# Antibody Fv variants against a DUF4406 domain-containing protein

The target is a DUF4406 domain-containing protein, with the sequence: MRIYISGKMTGLDKKEYVGKFNAAEKRLRGEGYEVINPVTVDAYGLDYEKSMAIDLILLESCDGIYMLDNWKESKGARIERNHAMSMGIIILYENQPVFQKFTDSIRSVTEKITEVAGI

The starting Fv, numbered sequentially along each chain, is: VH: QVQLVESGPEMRKPGESLKISCKTSGYTTTFSSSAWVRQLPGKGLQWMGIISFMTGIARYHPSVQGHVTMSTDSSLTTAYLQWSSLKASDTGIYYCARFELKLDETRYTESWGQGTLVTVSS VL: DIQLTQSPDSLAVSLGERATINCKSSQSLADSYYDFNFLAWYQHKSGQPPKLLFFWGSIRDSGVSDRFSGSGSGTDFTLTIDNLQAEDVALYYCQHIRGVRKNFGQGTKLEIK

Predicted structure:
């Protein structure tokens, strides 16, 4: 299972947002997830439109999006969350029990697939 | 605003293939996706799935997974819905929707095609 | 695996009166940390494509009359049409927007009494 990390970068000091994203990555990897951390894309110094395009492509390869607490203050994070919702990517929030919500969503999809397949 | 034009009505027999289209008229962006929604006779609306123009990744409702294929063209203006083997139960009206995301806004716009009537009978 | 049940299946309301359509979800559609719900409302008139009315439970789409309102949370949602007009005759659907299974309710037919 692969999770994309989404949150505020613009308007924060680089050490602050890199620290927040990397802490979230460490937490999610510690829980056994693959992680896409867009701080890597940010490091290339591309303009906003190019960075967002790459980030949205990376997001589309994920099963879930993990929203940092400051996401509402970020236009880019709000765009990413809305896109994840449209594409059917599971939305998770930093201050929620990640396992319970993610497991419940996966179980629902798995149960439907099992019903269709007759297993 | 963009306009979506779906391909014309189709008549087929069970077992035949079919590919219908939904073409965007006017401005397009690479930050867009298309969804398909159908209405079967005497039934309500049914979500079928969505495809990204950026990646070509499609996400299907399980009820149609393996039965239909969604795709896009290389110009990123046209979404397709395709059957390799139609069933009589596929008879219905098929609507496309297009979601356009502009990076200077936090929401995308939603546009709909006029619908394609697909009739599958012996 | 989320089921949506609308009530009533059909409804006749006099011009200028209020129409109320209910949608019940088999599972909560609330985002427990934020003030929105994974629910949309659509209007579908014969011979026309579906039209989005509300997303995230209660947020009106642009161009939708303020006579329409969306309310509710969790498992129970309501679409309200005040001062009913002839052009409001349509089928109305709720839809959950959680995941790939974006199921619609069965629909509610609204007619002028």

All structures are modeled, and every effect on binding is a prediction rather than a measurement.

## 1. Heavy L101->I and heavy Y108->W

The predicted verdict on heavy L101->I with heavy Y108->W, both in CDR-H3, is improved binding. Heavy 101 moves from target I79 to H83, while the larger tryptophan keeps target S86 and also reaches N82. Either change could be responsible, and this design becomes the template.

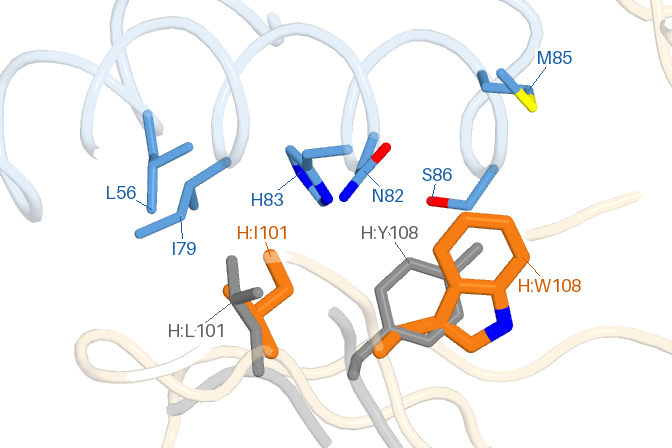
Heavy Y108->W and L101->I near target I79, N82, H83 and S86, with old side chains gray, new ones orange and target residues blue. These views use one predicted model apiece and draw its polar contacts as dashes; a bond that most other predictions lack is treated as absent in the text.

## 2. Heavy I50->L

Heavy I50->L, in CDR-H2, appears detrimental to predicted binding and is dropped. Both isomers rest against target M87, so the contacts do not explain the loss. Isoleucine's branch near the backbone may simply fit better.

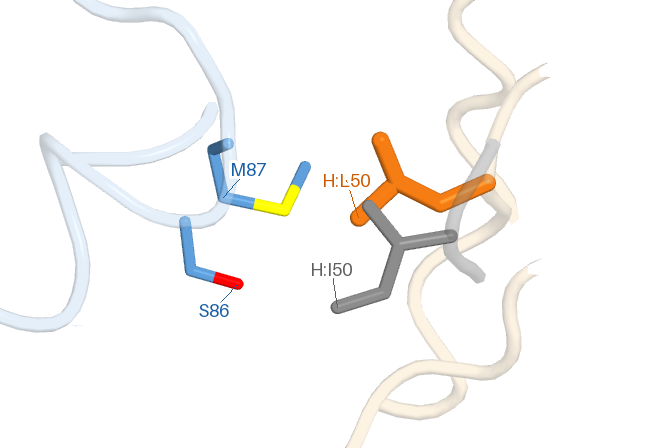
Heavy I50->L beside target S86 and M87.

## 3. Heavy I50->T and heavy S52->E

In the heavy I50->T, heavy S52->E variant, predicted recognition of the target is far poorer. Both original CDR-H2 residues touch target M87, and the serine hydrogen-bonds to target E60. The variant cannot be placed reliably, so repulsion between the two glutamates is only a plausible cause. The template stands.

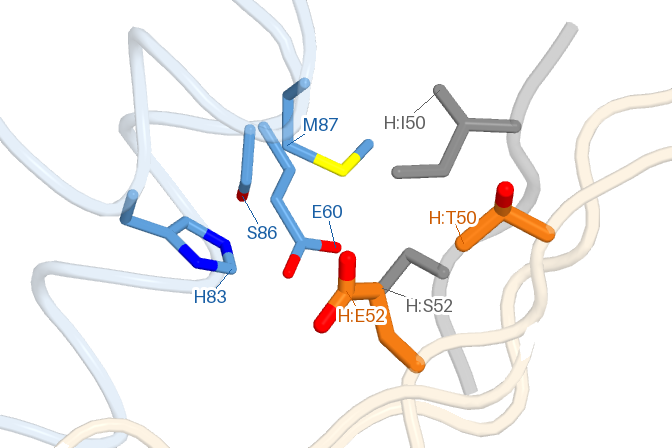
Heavy S52->E and I50->T with target E60, H83, S86 and M87.

## 4. Light G99->N

It seems that light G99->N, placed in the template's CDR-L3, is inconsequential for predicted binding. Either residue only grazes target G88. Hydrogen bonds to the target backbone form at G88 and S86 while one at Y48 disappears, and the change is not kept.

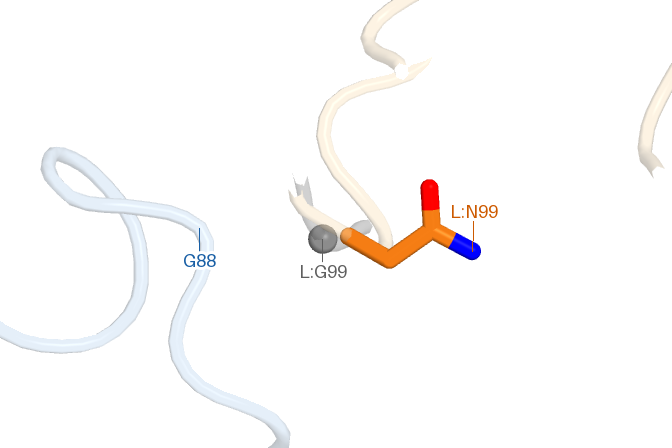
Light G99->N near target G88.

## 5. Heavy F99->I and light Y33->N

The computed verdict on heavy F99->I with light Y33->N is improved binding. In CDR-H3, the smaller isoleucine largely withdraws from target S86. In CDR-L1, asparagine settles against target Q96, whereas the template's tyrosine has no stable partner. That polar pairing may help, although neither change is tested alone. Both enter the template.

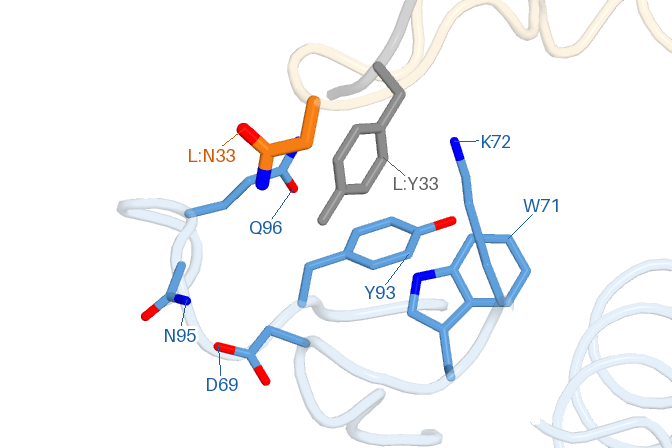
Light Y33->N with target D69, W71, K72, Y93, N95 and Q96.

## 6. Heavy S52->L

Heavy S52->L appears severely detrimental to modeled binding and is discarded. Leucine touches target E60 and M87 but cannot supply serine's hydrogen bond to E60, and heavy T55 loses its packing against that glutamate. Nonpolar bulk probably crowds a carboxylate that is better served by a small donor.

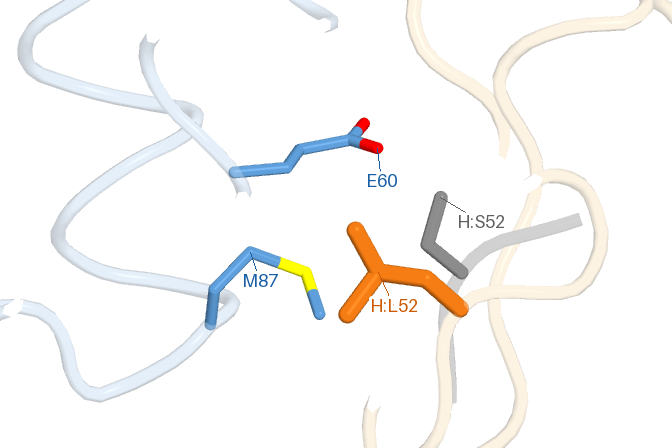
Heavy S52->L beside target E60 and M87.

## 7. Heavy L103->S and light F38->Y

In the heavy L103->S, light F38->Y variant, computed recognition is poorer. Leucine in CDR-H3 lies against target E49 and M52 and bonds through its backbone to Y48; serine holds none of these. The CDR-L1 tyrosine keeps target M85 and adds hydrogen bonds to R81 and Y93, which apparently do not offset the loosened heavy loop. Neither change is kept.

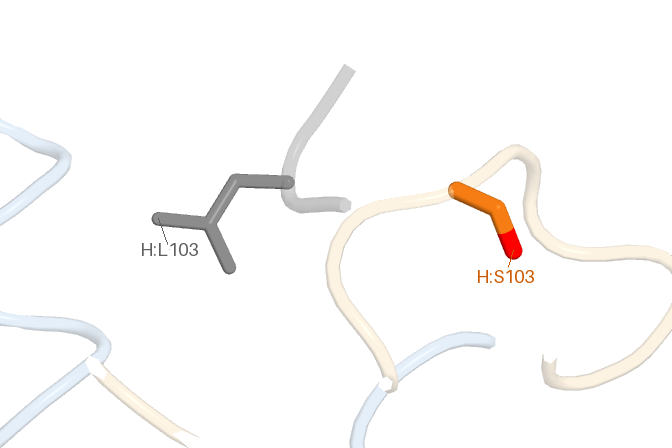
Heavy L103->S, with the old binder overlaid on the new pose and no target residue near enough to draw.

## 8. Heavy W108->Q

It seems that heavy W108->Q, placed in the template, is favorable to predicted binding. Glutamine preserves the contact with target N82 and adds a hydrogen bond to S86, while heavy I50 and T106 pick up target S86 and I79, respectively. A flexible amide likely suits these polar helix residues better than a bulky ring. This design is the new template.

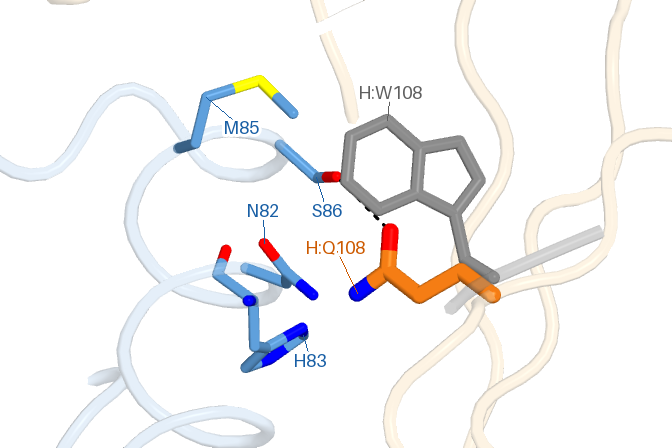
Heavy W108->Q with target N82, H83, M85 and S86.

## 9. Heavy I50->V and light I97->L

The modeled verdict on heavy I50->V with light I97->L is essentially unchanged binding. Valine gives up target S86 but holds M87, and light 97 in CDR-L3 still meets target M85. Valine shares isoleucine's beta branch, which may explain the tolerance. The template is retained.

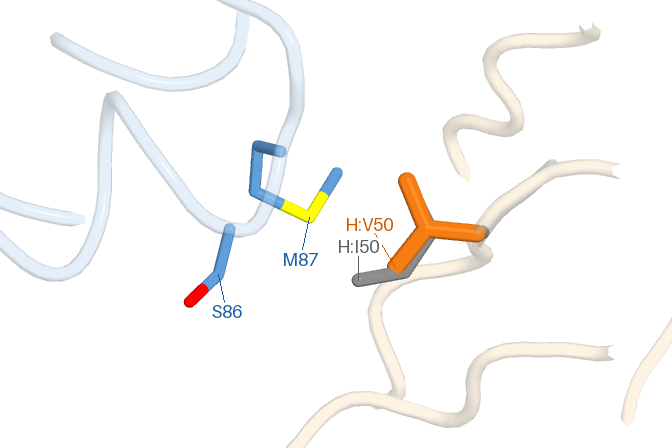
Heavy I50->V beside target S86 and M87.

## 10. Heavy I50->L and light F38->L

Heavy I50->L with light F38->L appears detrimental to computed binding. Heavy 50 loses target S86, light 38 trades target I91 for M85, and heavy Q108 no longer bonds to S86. Since heavy I50->L is unfavorable alone, the light change need not be at fault. Both are dropped.

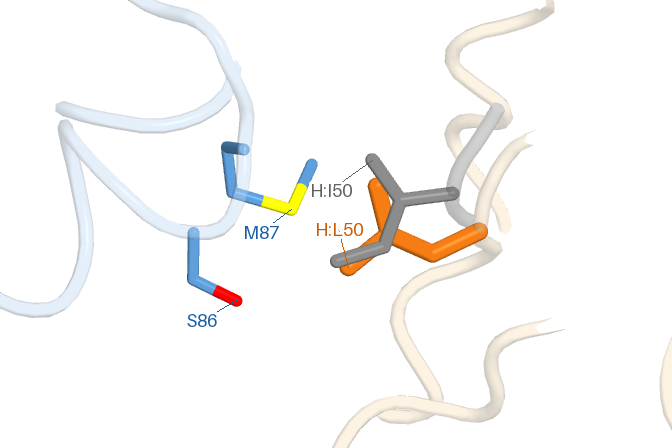
Heavy I50->L near target S86 and M87.

## 11. Heavy S52->T and heavy K102->R

In the heavy S52->T, heavy K102->R variant, modeled recognition is poorer. Threonine preserves the hydrogen bond to target E60, but neighboring heavy M54 loses target L56 and E60. Heavy 102 in CDR-H3 only skims target I79 either way. The extra methyl may crowd CDR-H2, though the pairing leaves this uncertain. The template stands.

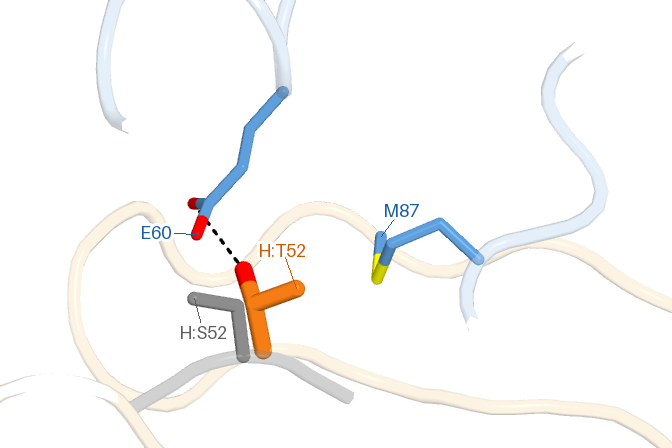
Heavy S52->T beside target E60 and M87.

## 12. Heavy I57->M and light G99->T

It seems that heavy I57->M and light G99->T, placed together in the template, are unfavorable to predicted binding. Heavy 57 in CDR-H2 still touches target E60, and light 99 remains peripheral. The cost may be indirect, as heavy I50 and Q108 both lose target S86. Neither change is adopted.

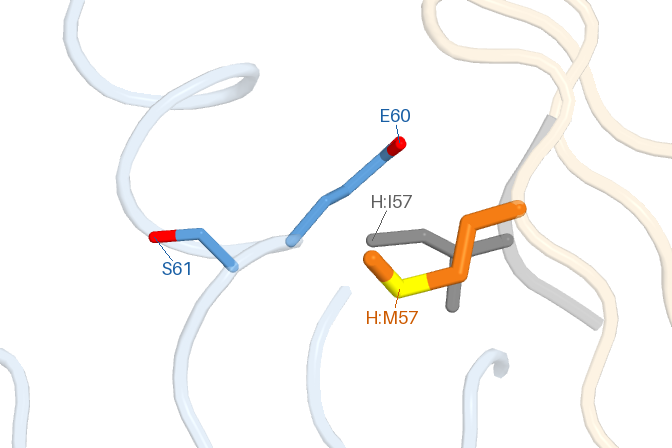
Heavy I57->M near target E60 and S61.

## 13. Heavy R59->K and heavy L103->I

The predicted verdict on heavy R59->K with heavy L103->I is reduced binding. Arginine in CDR-H2 bonds to the backbone of target E60 and C62 and lies against I89; lysine turns to target M87 instead. Isoleucine maintains leucine's contacts, making the lost arginine bonds the likelier cause. The template is retained.

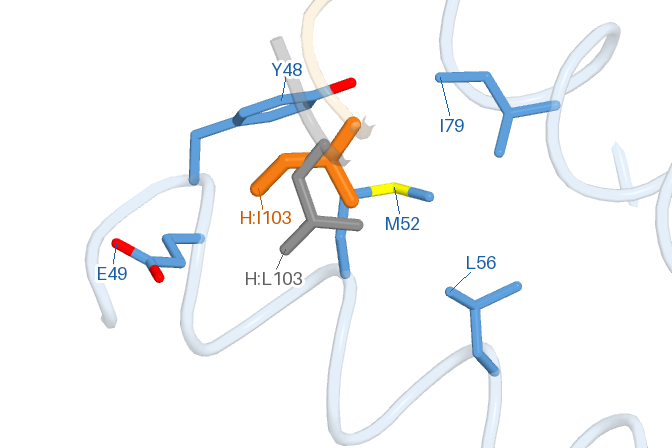
Heavy L103->I with target Y48, E49, M52, L56 and I79.

## 14. Heavy D104->Y and light F36->Y

Heavy D104->Y with light F36->Y appears inconsequential for modeled binding. The CDR-H3 tyrosine reaches target Y48 and hydrogen-bonds to E49, but heavy L103 loses target M52. Light 36 in CDR-L1 keeps target W71 and K72 while releasing R81. Gains and losses may cancel, and the pair is not kept.

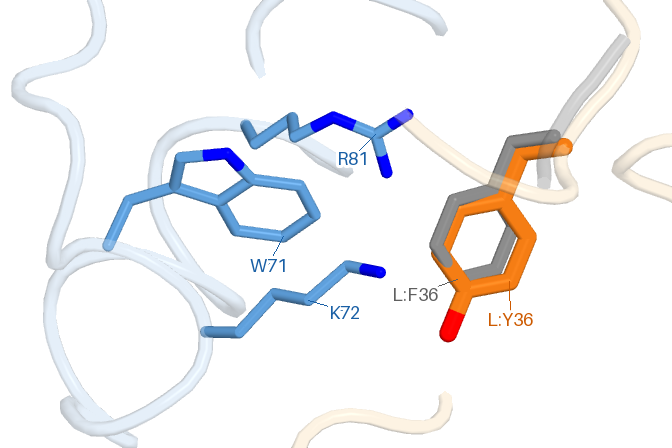
Light F36->Y with target W71, K72 and R81.

## 15. Heavy R59->V

In the heavy R59->V variant, predicted recognition is poorer. Short, nonpolar valine cannot bond to the backbone of target E60 and C62, and only brushes M87. Together with the lysine result, this suggests that arginine's reach and branched donor group matter more than charge alone. The change is dropped.

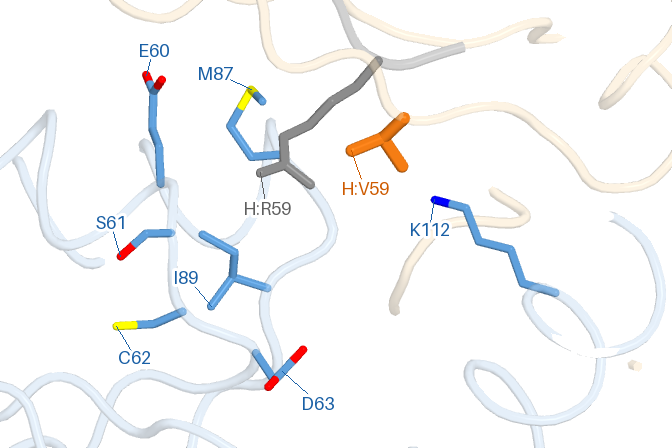
Heavy R59->V with target E60, C62, M87 and I89.

## 16. Heavy T55->I and heavy I101->M

It seems that heavy T55->I and heavy I101->M, placed in the template, are highly unfavorable to computed binding. Heavy 55 in CDR-H2 still touches target I57 but loses its packing and hydrogen bond with E60. Methionine keeps target H83 and adds L56. The missing hydroxyl is the likelier cause, although it is not isolated. Neither change is kept.

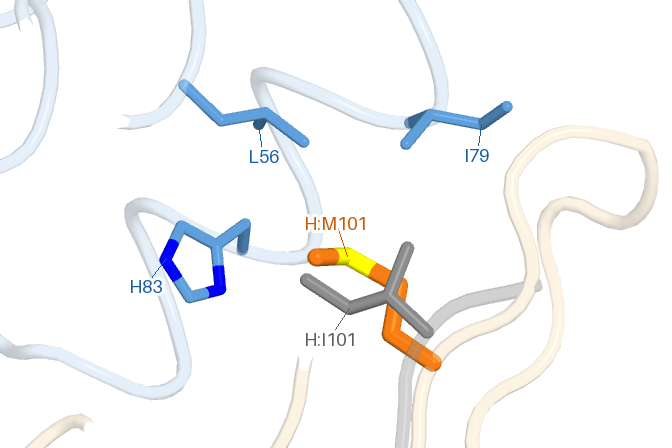
Heavy I101->M with target L56, I79 and H83.

## Final design and target preferences

Design 8 is the best overall, with a confidently modeled interface and predicted binding far better than at the start. It carries heavy F99->I, L101->I and Y108->Q, and light Y33->N.

Its sequence is: VH: QVQLVESGPEMRKPGESLKISCKTSGYTTTFSSSAWVRQLPGKGLQWMGIISFMTGIARYHPSVQGHVTMSTDSSLTTAYLQWSSLKASDTGIYYCARIEIKLDETRQTESWGQGTLVTVSS VL: DIQLTQSPDSLAVSLGERATINCKSSQSLADSNYDFNFLAWYQHKSGQPPKLLFFWGSIRDSGVSDRFSGSGSGTDFTLTIDNLQAEDVALYYCQHIRGVRKNFGQGTKLEIK

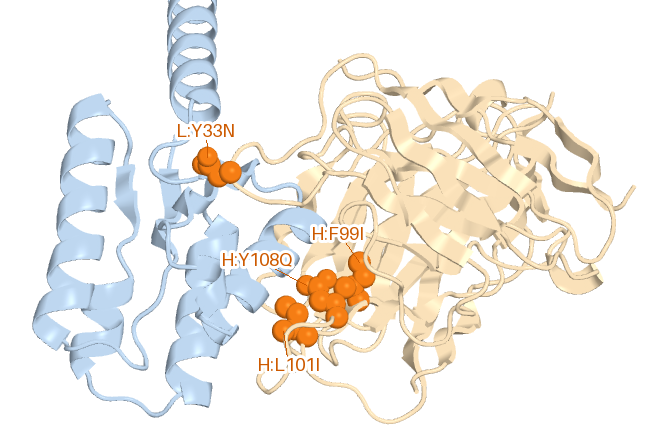
The final complex, with the target pale blue, the binder pale orange and side chains that differ from the start as orange spheres.

The predictions favor hydrogen-bond donors around target E60: a small serine at heavy 52, threonine at heavy 55 and arginine at heavy 59. Beside target M87, they favor a beta-branched hydrophobic residue at heavy 50. In CDR-H3, they favor glutamine at heavy 108 for target N82 and S86 and, less certainly, a sizable aliphatic residue at heavy 103 for target E49 and M52.

On the light chain, the preferred model sets aromatic Y34, F36 and W56 against the target surface formed by W71, K72, R81, M85 and Y93, with N33 beside target Q96. These individual contributions remain untested.

The predictions disfavor leucine at heavy 50, anything tried that is larger than serine at heavy 52, and the loss of hydrogen bonds to target E60. Added contacts elsewhere do not make up for those bonds in any modeled design.